# Reading side-chain swaps in a minibinder for a universal stress protein

The starting design is a 76-residue minibinder that lays its third strand alongside a strand of its target, a universal stress protein from unclassified Cyanobacteriota. Every structure and binding outcome here is computed, and none is measured.

Target sequence: MAGLLQKQTVLLPIDGSDCARLAVKWAVTTLPMDSTEFILLYVIVSNEGVRKDSAEYVNIARQTLLHTEQHVRELGATVKKSIHKIGSAVSTICMVADEEQVDLVVLGSHGRSGVAKMVMGSVSEGVLEKCQRPIVVYKTLQGRVDPNEA

Starting design: MKRRKRRVTIDIREVRLSSDGKLYYYVKIEVEDLETGVIKEINMRFPEEDKDFMDEVMELFISSPDGEIEIIVRLR

The predicted pose of the binder on its target:
Amino acid sequence: MAGLLQKQTVLLPIDGSDCARLAVKWAVTTLPMDSTEFILLYVIVSNEGVRKDSAEYVNIARQTLLHTEQHVRELGATVKKSIHKIGSAVSTICMVADEEQVDLVVLGSHGRSGVAKMVMGSVSEGVLEKCQRPIVVYKTLQGRVDPNEA
Amino acid sequence: MKRRKRRVTIDIREVRLSSDGKLYYYVKIEVEDLETGVIKEINMRFPEEDKDFMDEVMELFISSPDGEIEIIVRLR
Repeated sequence: MAGLLQKQTVLLPIDGSDCARLAVKWAVTTLPMDSTEFILLYVIVSNEGVRKDSAEYVNIARQTLLHTEQHVRELGATVKKSIHKIGSAVSTICMVADEEQVDLVVLGSHGRSGVAKMVMGSVSEGVLEKCQRPIVVYKTLQGRVDPNEA
Repeated sequence: MKRRKRRVTIDIREVRLSSDGKLYYYVKIEVEDLETGVIKEINMRFPEEDKDFMDEVMELFISSPDGEIEIIVRLR
């Protein structure tokens, strides 16, 4: 089909945090909707001594992905797929970005455990250091949140 | 005609990573809405071969969906 724009595939790592939600909203409302499709990724972060493959953690991931998927579609954008995986956040994001051959990764500056006044959370910093795909980290400063973004 | 006053600060660095020998652009963009004081920031890292795509993302980030007034303050 001549004349169709090649679709861009954008990875959106999510964790249920406000930072992730704002990054998702920015990406979906800013990138060209007709030529962009999104992959949503929820990483169930493992830590020693706690099983992260329990039905509870998988259910949280599924519900967060479903809610985000619905919101993205309500904004008029295409969700190519939704993925949950168990692992370390940085390694998993970089692995999925490579496996899916995404054109861009967009993530928030902090996750659920981040301090809003920090310049960059450890996950976003690690992804900027280790992922070989193009990366955008989106941030709005605390105390000056644009009401139209919430 | 609706006008917005914004300050845009752009910092671009080129870095060659020893691990893969490739050149990367590291870009920080801040857009401050001078009426509300809200600051939006992105930090980007693009490999050199994706510069045209990076430029597109930069332009989208600094654009205003509500109107047309941008004040470009400096490029470093």

Binder residues Glu41, Asn43 and Arg45 pair backbone to backbone with target Lys139, Val137 and Ile135. Nearby, the binder's first helix rests against target Trp26, Thr30 and Leu104.

Each candidate is made from the template, the best design so far. Residues belong to the binder unless marked as the target's.

## Asn43Phe

Asn43 touches target Met120 and pairs with target Val137. If it became phenylalanine, would binding suffer?

Prediction: No, it would hold about steady. Phe43 keeps both contacts and reaches target Val119, while Met44 and Asp50 lose their packing. The backbone bond may matter more here than the side chain. The template stays.

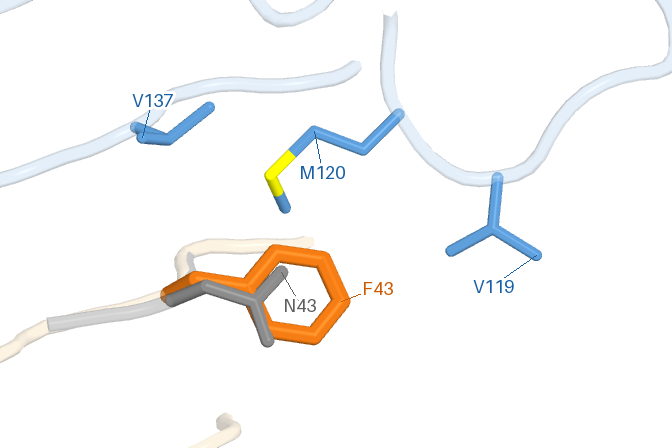
Asn43Phe, with the old side chain gray, the new one orange, and target Val119, Met120 and Val137 blue. Dashes in these pictures mark polar contacts in a single prediction; a bond that most other predictions lack is treated as absent in the text.

## Leu17Asn + Glu41Gln + Ile69Glu

Glu41 pairs with and leans on target Lys139; Leu17 in the first strand and Ile69 in a loop make no lasting target contact. Are these swaps bad news for binding?

Prediction: No, binding rises, and this becomes the template. Gln41 keeps the backbone bond, while Ile42 gains contact with target Val137 and Phe46 with target Val136. The strand may sit more snugly, though no single swap can take the credit.

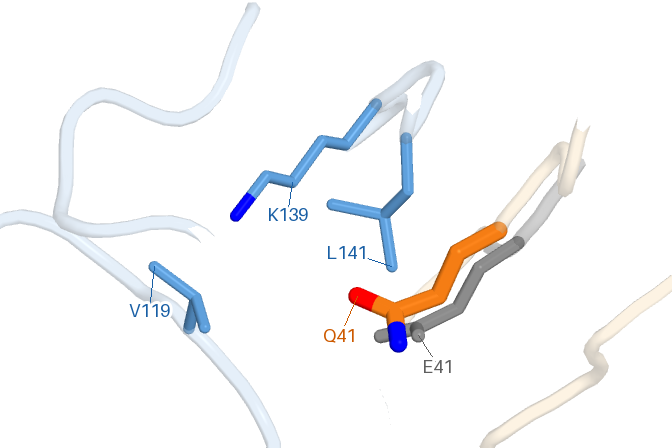
Glu41Gln beside target Val119, Lys139 and Leu141.

## Asn17Ala + Phe46Gln + Glu56Gln + Phe61Tyr

Phe46 lies against target Leu104, Pro134 and Val136. On the helix, Glu56 meets target Leu5, and Phe61 meets target Trp26 and Tyr138. Asn17 has no regular partner. Do these swaps strengthen or weaken the complex?

Prediction: They weaken it greatly, leaving no reliable bound arrangement. Polar glutamine on a hydrophobic patch is one plausible cause.

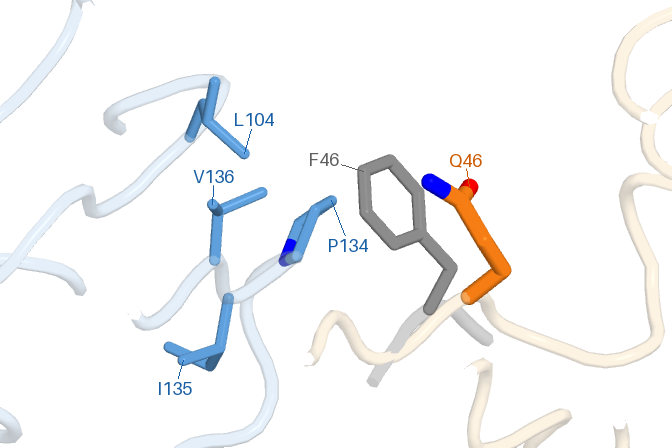
Phe46Gln overlaid on the template's pose, with target Leu104, Pro134 and Val136.

## Asp20Met + Lys40Leu + Phe61Tyr

Loop residue Asp20 grazes target Gln132, strand residue Lys40 brushes target Tyr138 through Thr140, and Phe61 rests on target Trp26 and Tyr138. What would you anticipate for binding?

Prediction: A steep decline, with the binder's placement uncertain. Phe61Tyr recurs from the previous candidate, so its added hydroxyl is a suspect, though the other swaps could be responsible.

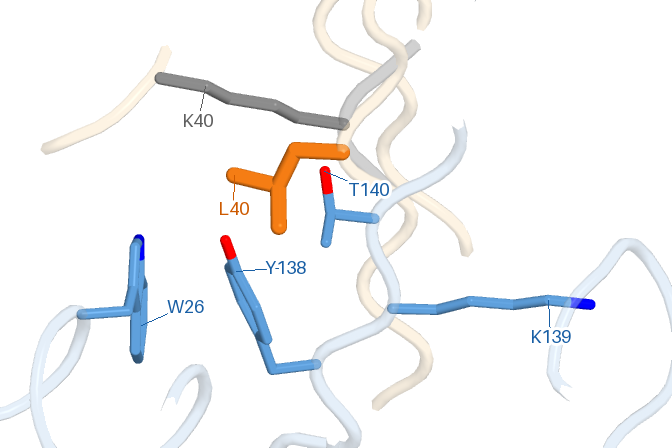
Lys40Leu near target Tyr138, Lys139 and Thr140.

## Gln41Met + Ile42Phe + Met44Val + Arg45Tyr

These strand residues run along target Ile135 through Lys139, and Arg45 also hydrogen-bonds to the backbone of target Leu128 and Cys131. If all four changed, would binding suffer?

Prediction: Yes, severely, and no trustworthy complex emerges. Tyrosine probably cannot reproduce arginine's bonds, and phenylalanine may crowd position 42, but the effects cannot be separated.

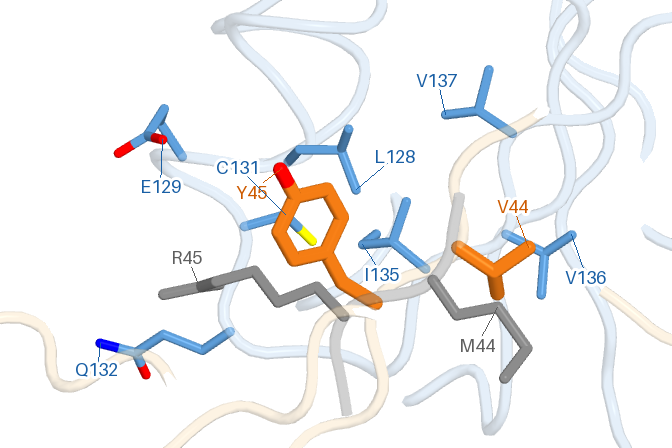
Arg45Tyr + Met44Val overlaid on the template's pose, with target Leu128, Cys131 and Val136.

## Thr36Val + Asn43Asp + Arg45Lys + Phe53Tyr

Thr36, early in the third strand, has no stable contact. Asn43 meets target Met120 and Val137, Arg45 bonds to target Leu128, Cys131 and Ile135, and helix residue Phe53 touches target Leu4, Leu5 and Leu104. Is this set bad news for binding?

Prediction: No, binding rises, and the candidate becomes the template. Val36 engages target Arg144, Asp43 forms a salt bridge with target Lys139, Lys45 preserves arginine's bonds, and Tyr53 hydrogen-bonds to target Gln8. The added polar pairings plausibly help together.

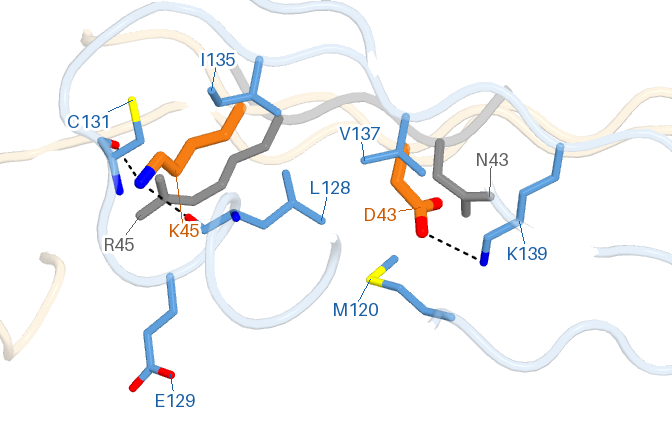
Arg45Lys + Asn43Asp with target Leu128, Cys131 and Lys139.

## Arg4Met + Ile39Met + Gln41Phe + Asp43Asn

Loop residue Arg4 touches target Pro147, and Ile39 touches target Arg144. Gln41 and Asp43 both engage target Lys139. Do these swaps strengthen or weaken the complex?

Prediction: They do neither appreciably. Met39 pairs with target Leu141 and Phe41 leans on it, but salt bridges to target Lys139 and Asp146 disappear. Gains and losses may cancel, and the template stays.

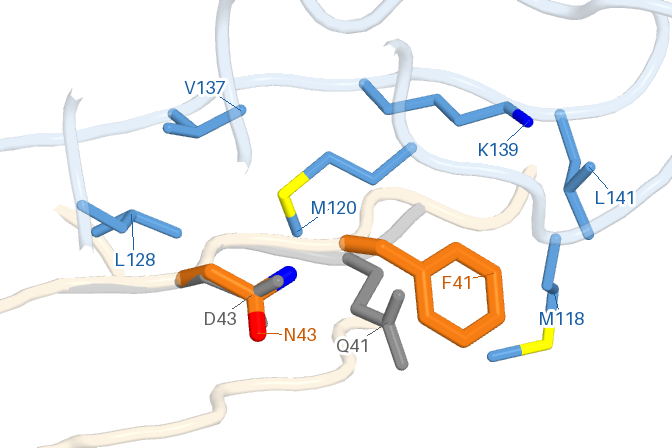
Asp43Asn + Gln41Phe with target Met120, Lys139 and Leu141.

## Ile42Ala

In this template, Ile42 only skims target Val136, Val137 and Tyr138. If you tried alanine there, what would you expect?

Prediction: An improvement, which is carried forward. Ala42 itself makes little contact, but Phe61 trades target Val136 for target Tyr138. Trimming a branched side chain may give that aromatic ring room to settle.

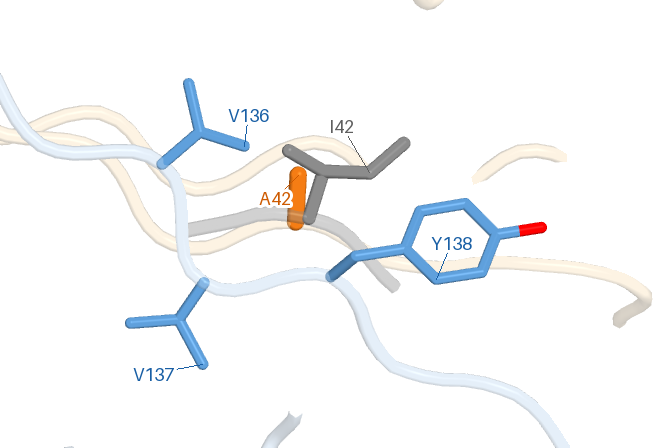
Ile42Ala opposite target Val136, Val137 and Tyr138.

## Lys40Gln

Lys40 now lies on target Tyr138 and forms salt bridges with target Asp146 and Glu149. If glutamine replaced it, would binding suffer?

Prediction: No, it would stay about level. Gln40 hydrogen-bonds to target Tyr138 and Ile39 pairs with target Leu141, perhaps offsetting the salt bridges lost here and at Arg6 and Asp43. The template keeps lysine.

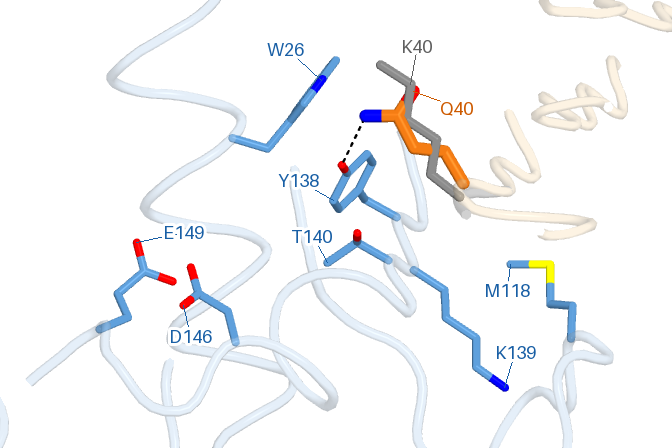
Lys40Gln with target Tyr138, Asp146 and Glu149.

## Asp43Gln + Lys45Glu + Glu56Arg + Leu60Tyr

Asp43 bridges to target Lys139, and Lys45 bonds to the backbone of target Leu128, Glu129 and Cys131. On the helix, Glu56 grazes target Gly3 and Leu60 touches target Thr30. Is this combination bad news for binding?

Prediction: Yes, binding suffers badly, and the binder finds no dependable position. Glutamate cannot donate hydrogen bonds to backbone carbonyls as lysine does, which may be part of the cause.

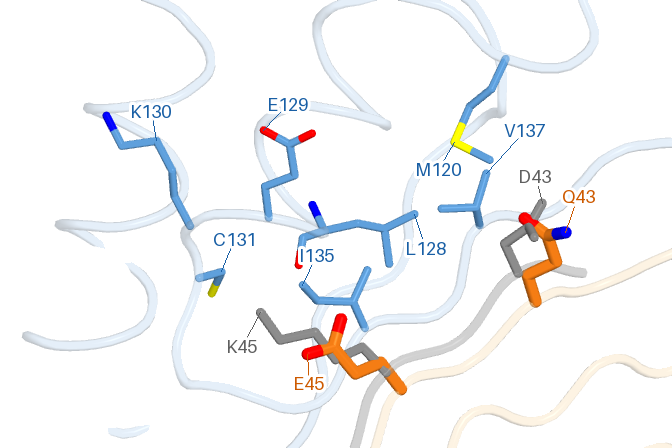
Lys45Glu + Asp43Gln with target Met120, Leu128, Glu129 and Cys131.

## Phe46Leu

Phe46, late in the third strand, sits against target Pro134. Does leucine strengthen or weaken the complex?

Prediction: It weakens it sharply, with no convincing docking left. Since this swap stands alone, hydrophobic character seems insufficient here. A flat aromatic face may be needed against the proline ring.

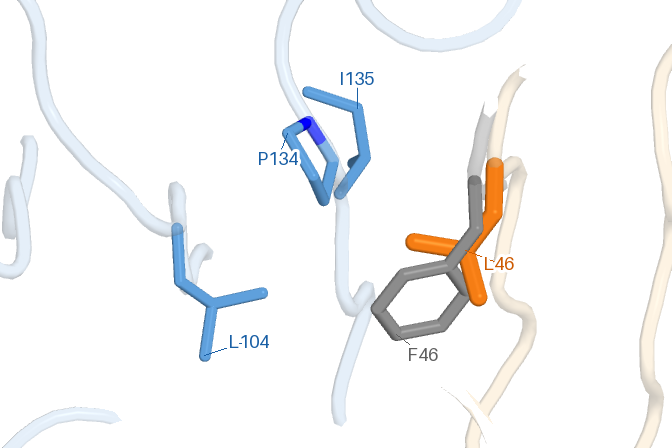
Phe46Leu near target Leu104, Pro134 and Ile135.

## Val38Asp

Strand residue Val38 hydrogen-bonds through its backbone to target Arg144. What would you anticipate from aspartate?

Prediction: Essentially no change. Asp38 merely brushes target Gln142, and Arg6 loses its bridge to target Asp146. These links to the target's tail appear dispensable. The template keeps valine.

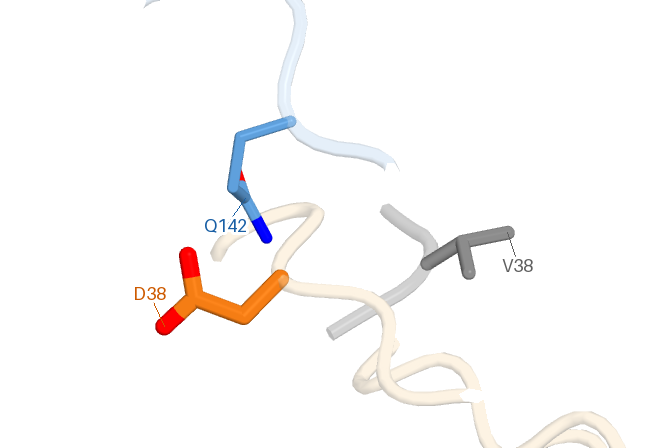
Val38Asp near target Gln142, with the old binder overlaid on the new pose.

## Arg4Ile + Tyr24Arg + Ala42Val + Phe61Tyr

Arg4 lightly touches target Pro147, second-strand Tyr24 grazes target Gln132, and Ala42 skims target Val136 and Val137. Phe61 rests on target Trp26 and Tyr138. With these swaps, would binding suffer?

Prediction: Yes, heavily. Arg24 bonds to target Gln132 as Asp20 lets go. Val42 now touches target Tyr138, while Tyr61 retains only target Trp26. Valine may displace the ring, or the hydroxyl may fit poorly; neither effect is isolated.

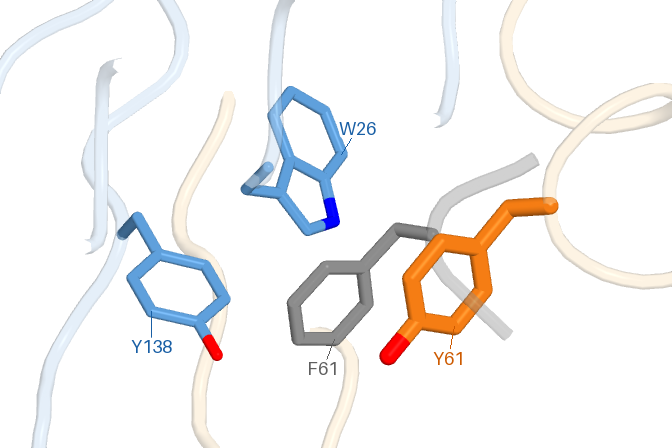
Phe61Tyr with target Trp26 and Tyr138.

## Phe46Met

Phe46 presents its ring to target Pro134. Is flexible methionine bad news for binding?

Prediction: Yes, binding falls steeply. Met46 still reaches the proline, but Arg6, Asp20 and Asp43 lose their polar links to the target. Together with the leucine result, this suggests that the rigid ring helps position the wider interface.

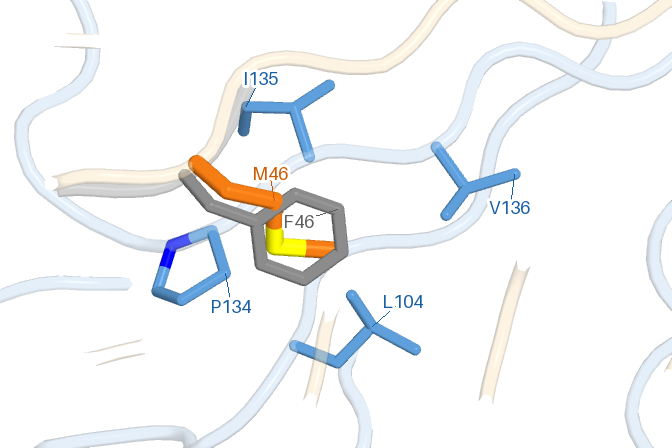
Phe46Met near target Leu104, Pro134 and Val136.

## Glu32Ile + Val38Asp + Lys40Gln

Second-strand Glu32 has no persistent target contact. Val38 bonds to target Arg144, and Lys40 engages target Tyr138, Asp146 and Glu149. Do these swaps strengthen or weaken the complex?

Prediction: They do neither, and the template stays. Asp38 bonds to the backbone of target Gly143, and Gln40 bonds to target Tyr138. As with those two swaps made singly, this end of the strand seems to accept alternative contacts.

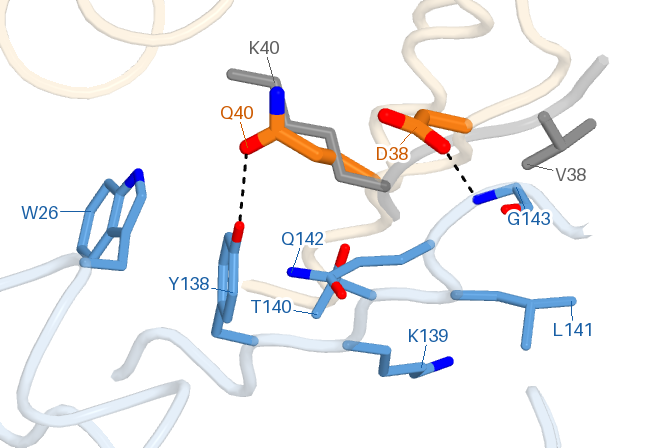
Lys40Gln + Val38Asp with target Tyr138, Gln142 and Gly143.

## Lys40Pro + Phe46Ala + Asp50Glu

Lys40 meets target Tyr138, Asp146 and Glu149. Phe46 covers target Pro134, which loop residue Asp50 just reaches. What outcome would you anticipate?

Prediction: A large decline, without a credible bound structure. Losing the ring fits the other results at position 46, though proline could also disrupt the strand.

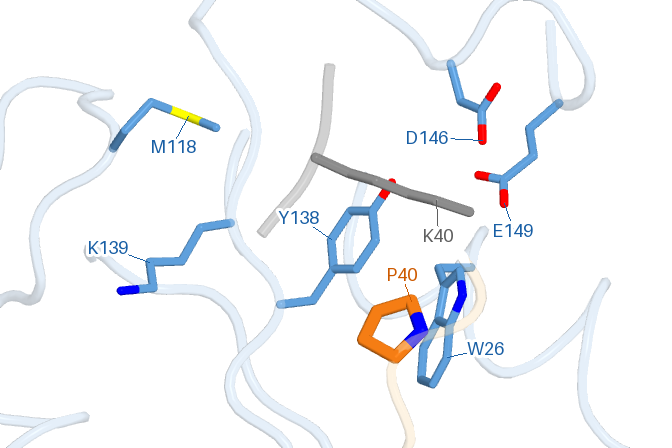
Lys40Pro overlaid on the template's pose, with target Tyr138, Asp146 and Glu149.

## The resulting design and what the target wants

The best design is the Ile42Ala candidate, predicted to bind far better than the start. It carries Leu17Asn + Thr36Val + Glu41Gln + Ile42Ala + Asn43Asp + Arg45Lys + Phe53Tyr + Ile69Glu.

Final sequence: MKRRKRRVTIDIREVRNSSDGKLYYYVKIEVEDLEVGVIKQADMKFPEEDKDYMDEVMELFISSPDGEEEIIVRLR

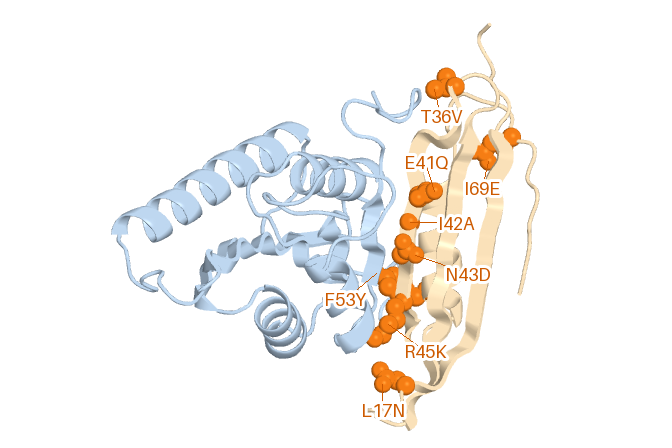
The whole final complex, with the target pale blue, the binder pale orange, and side chains that differ from the start as orange spheres.

The predictions favor a binder strand whose positions 41, 43 and 45 pair with target Lys139, Val137 and Ile135. The clearest side-chain preferences, each tested alone, are phenylalanine at 46 against target Pro134 and a small residue, alanine, at 42.

Combined swaps suggest, less firmly, a positively charged hydrogen-bond donor at 45, tyrosine at 53 reaching target Gln8, and phenylalanine at 61 against target Trp26 and Tyr138. Aspartate at 43 complements target Lys139, although that position tolerates some alternatives, as do 38 and 40.

Above all, the predictions argue against removing the ring at 46. They also counsel caution with extra bulk at 42, glutamate or tyrosine at 45, tyrosine at 61, and proline within the pairing strand.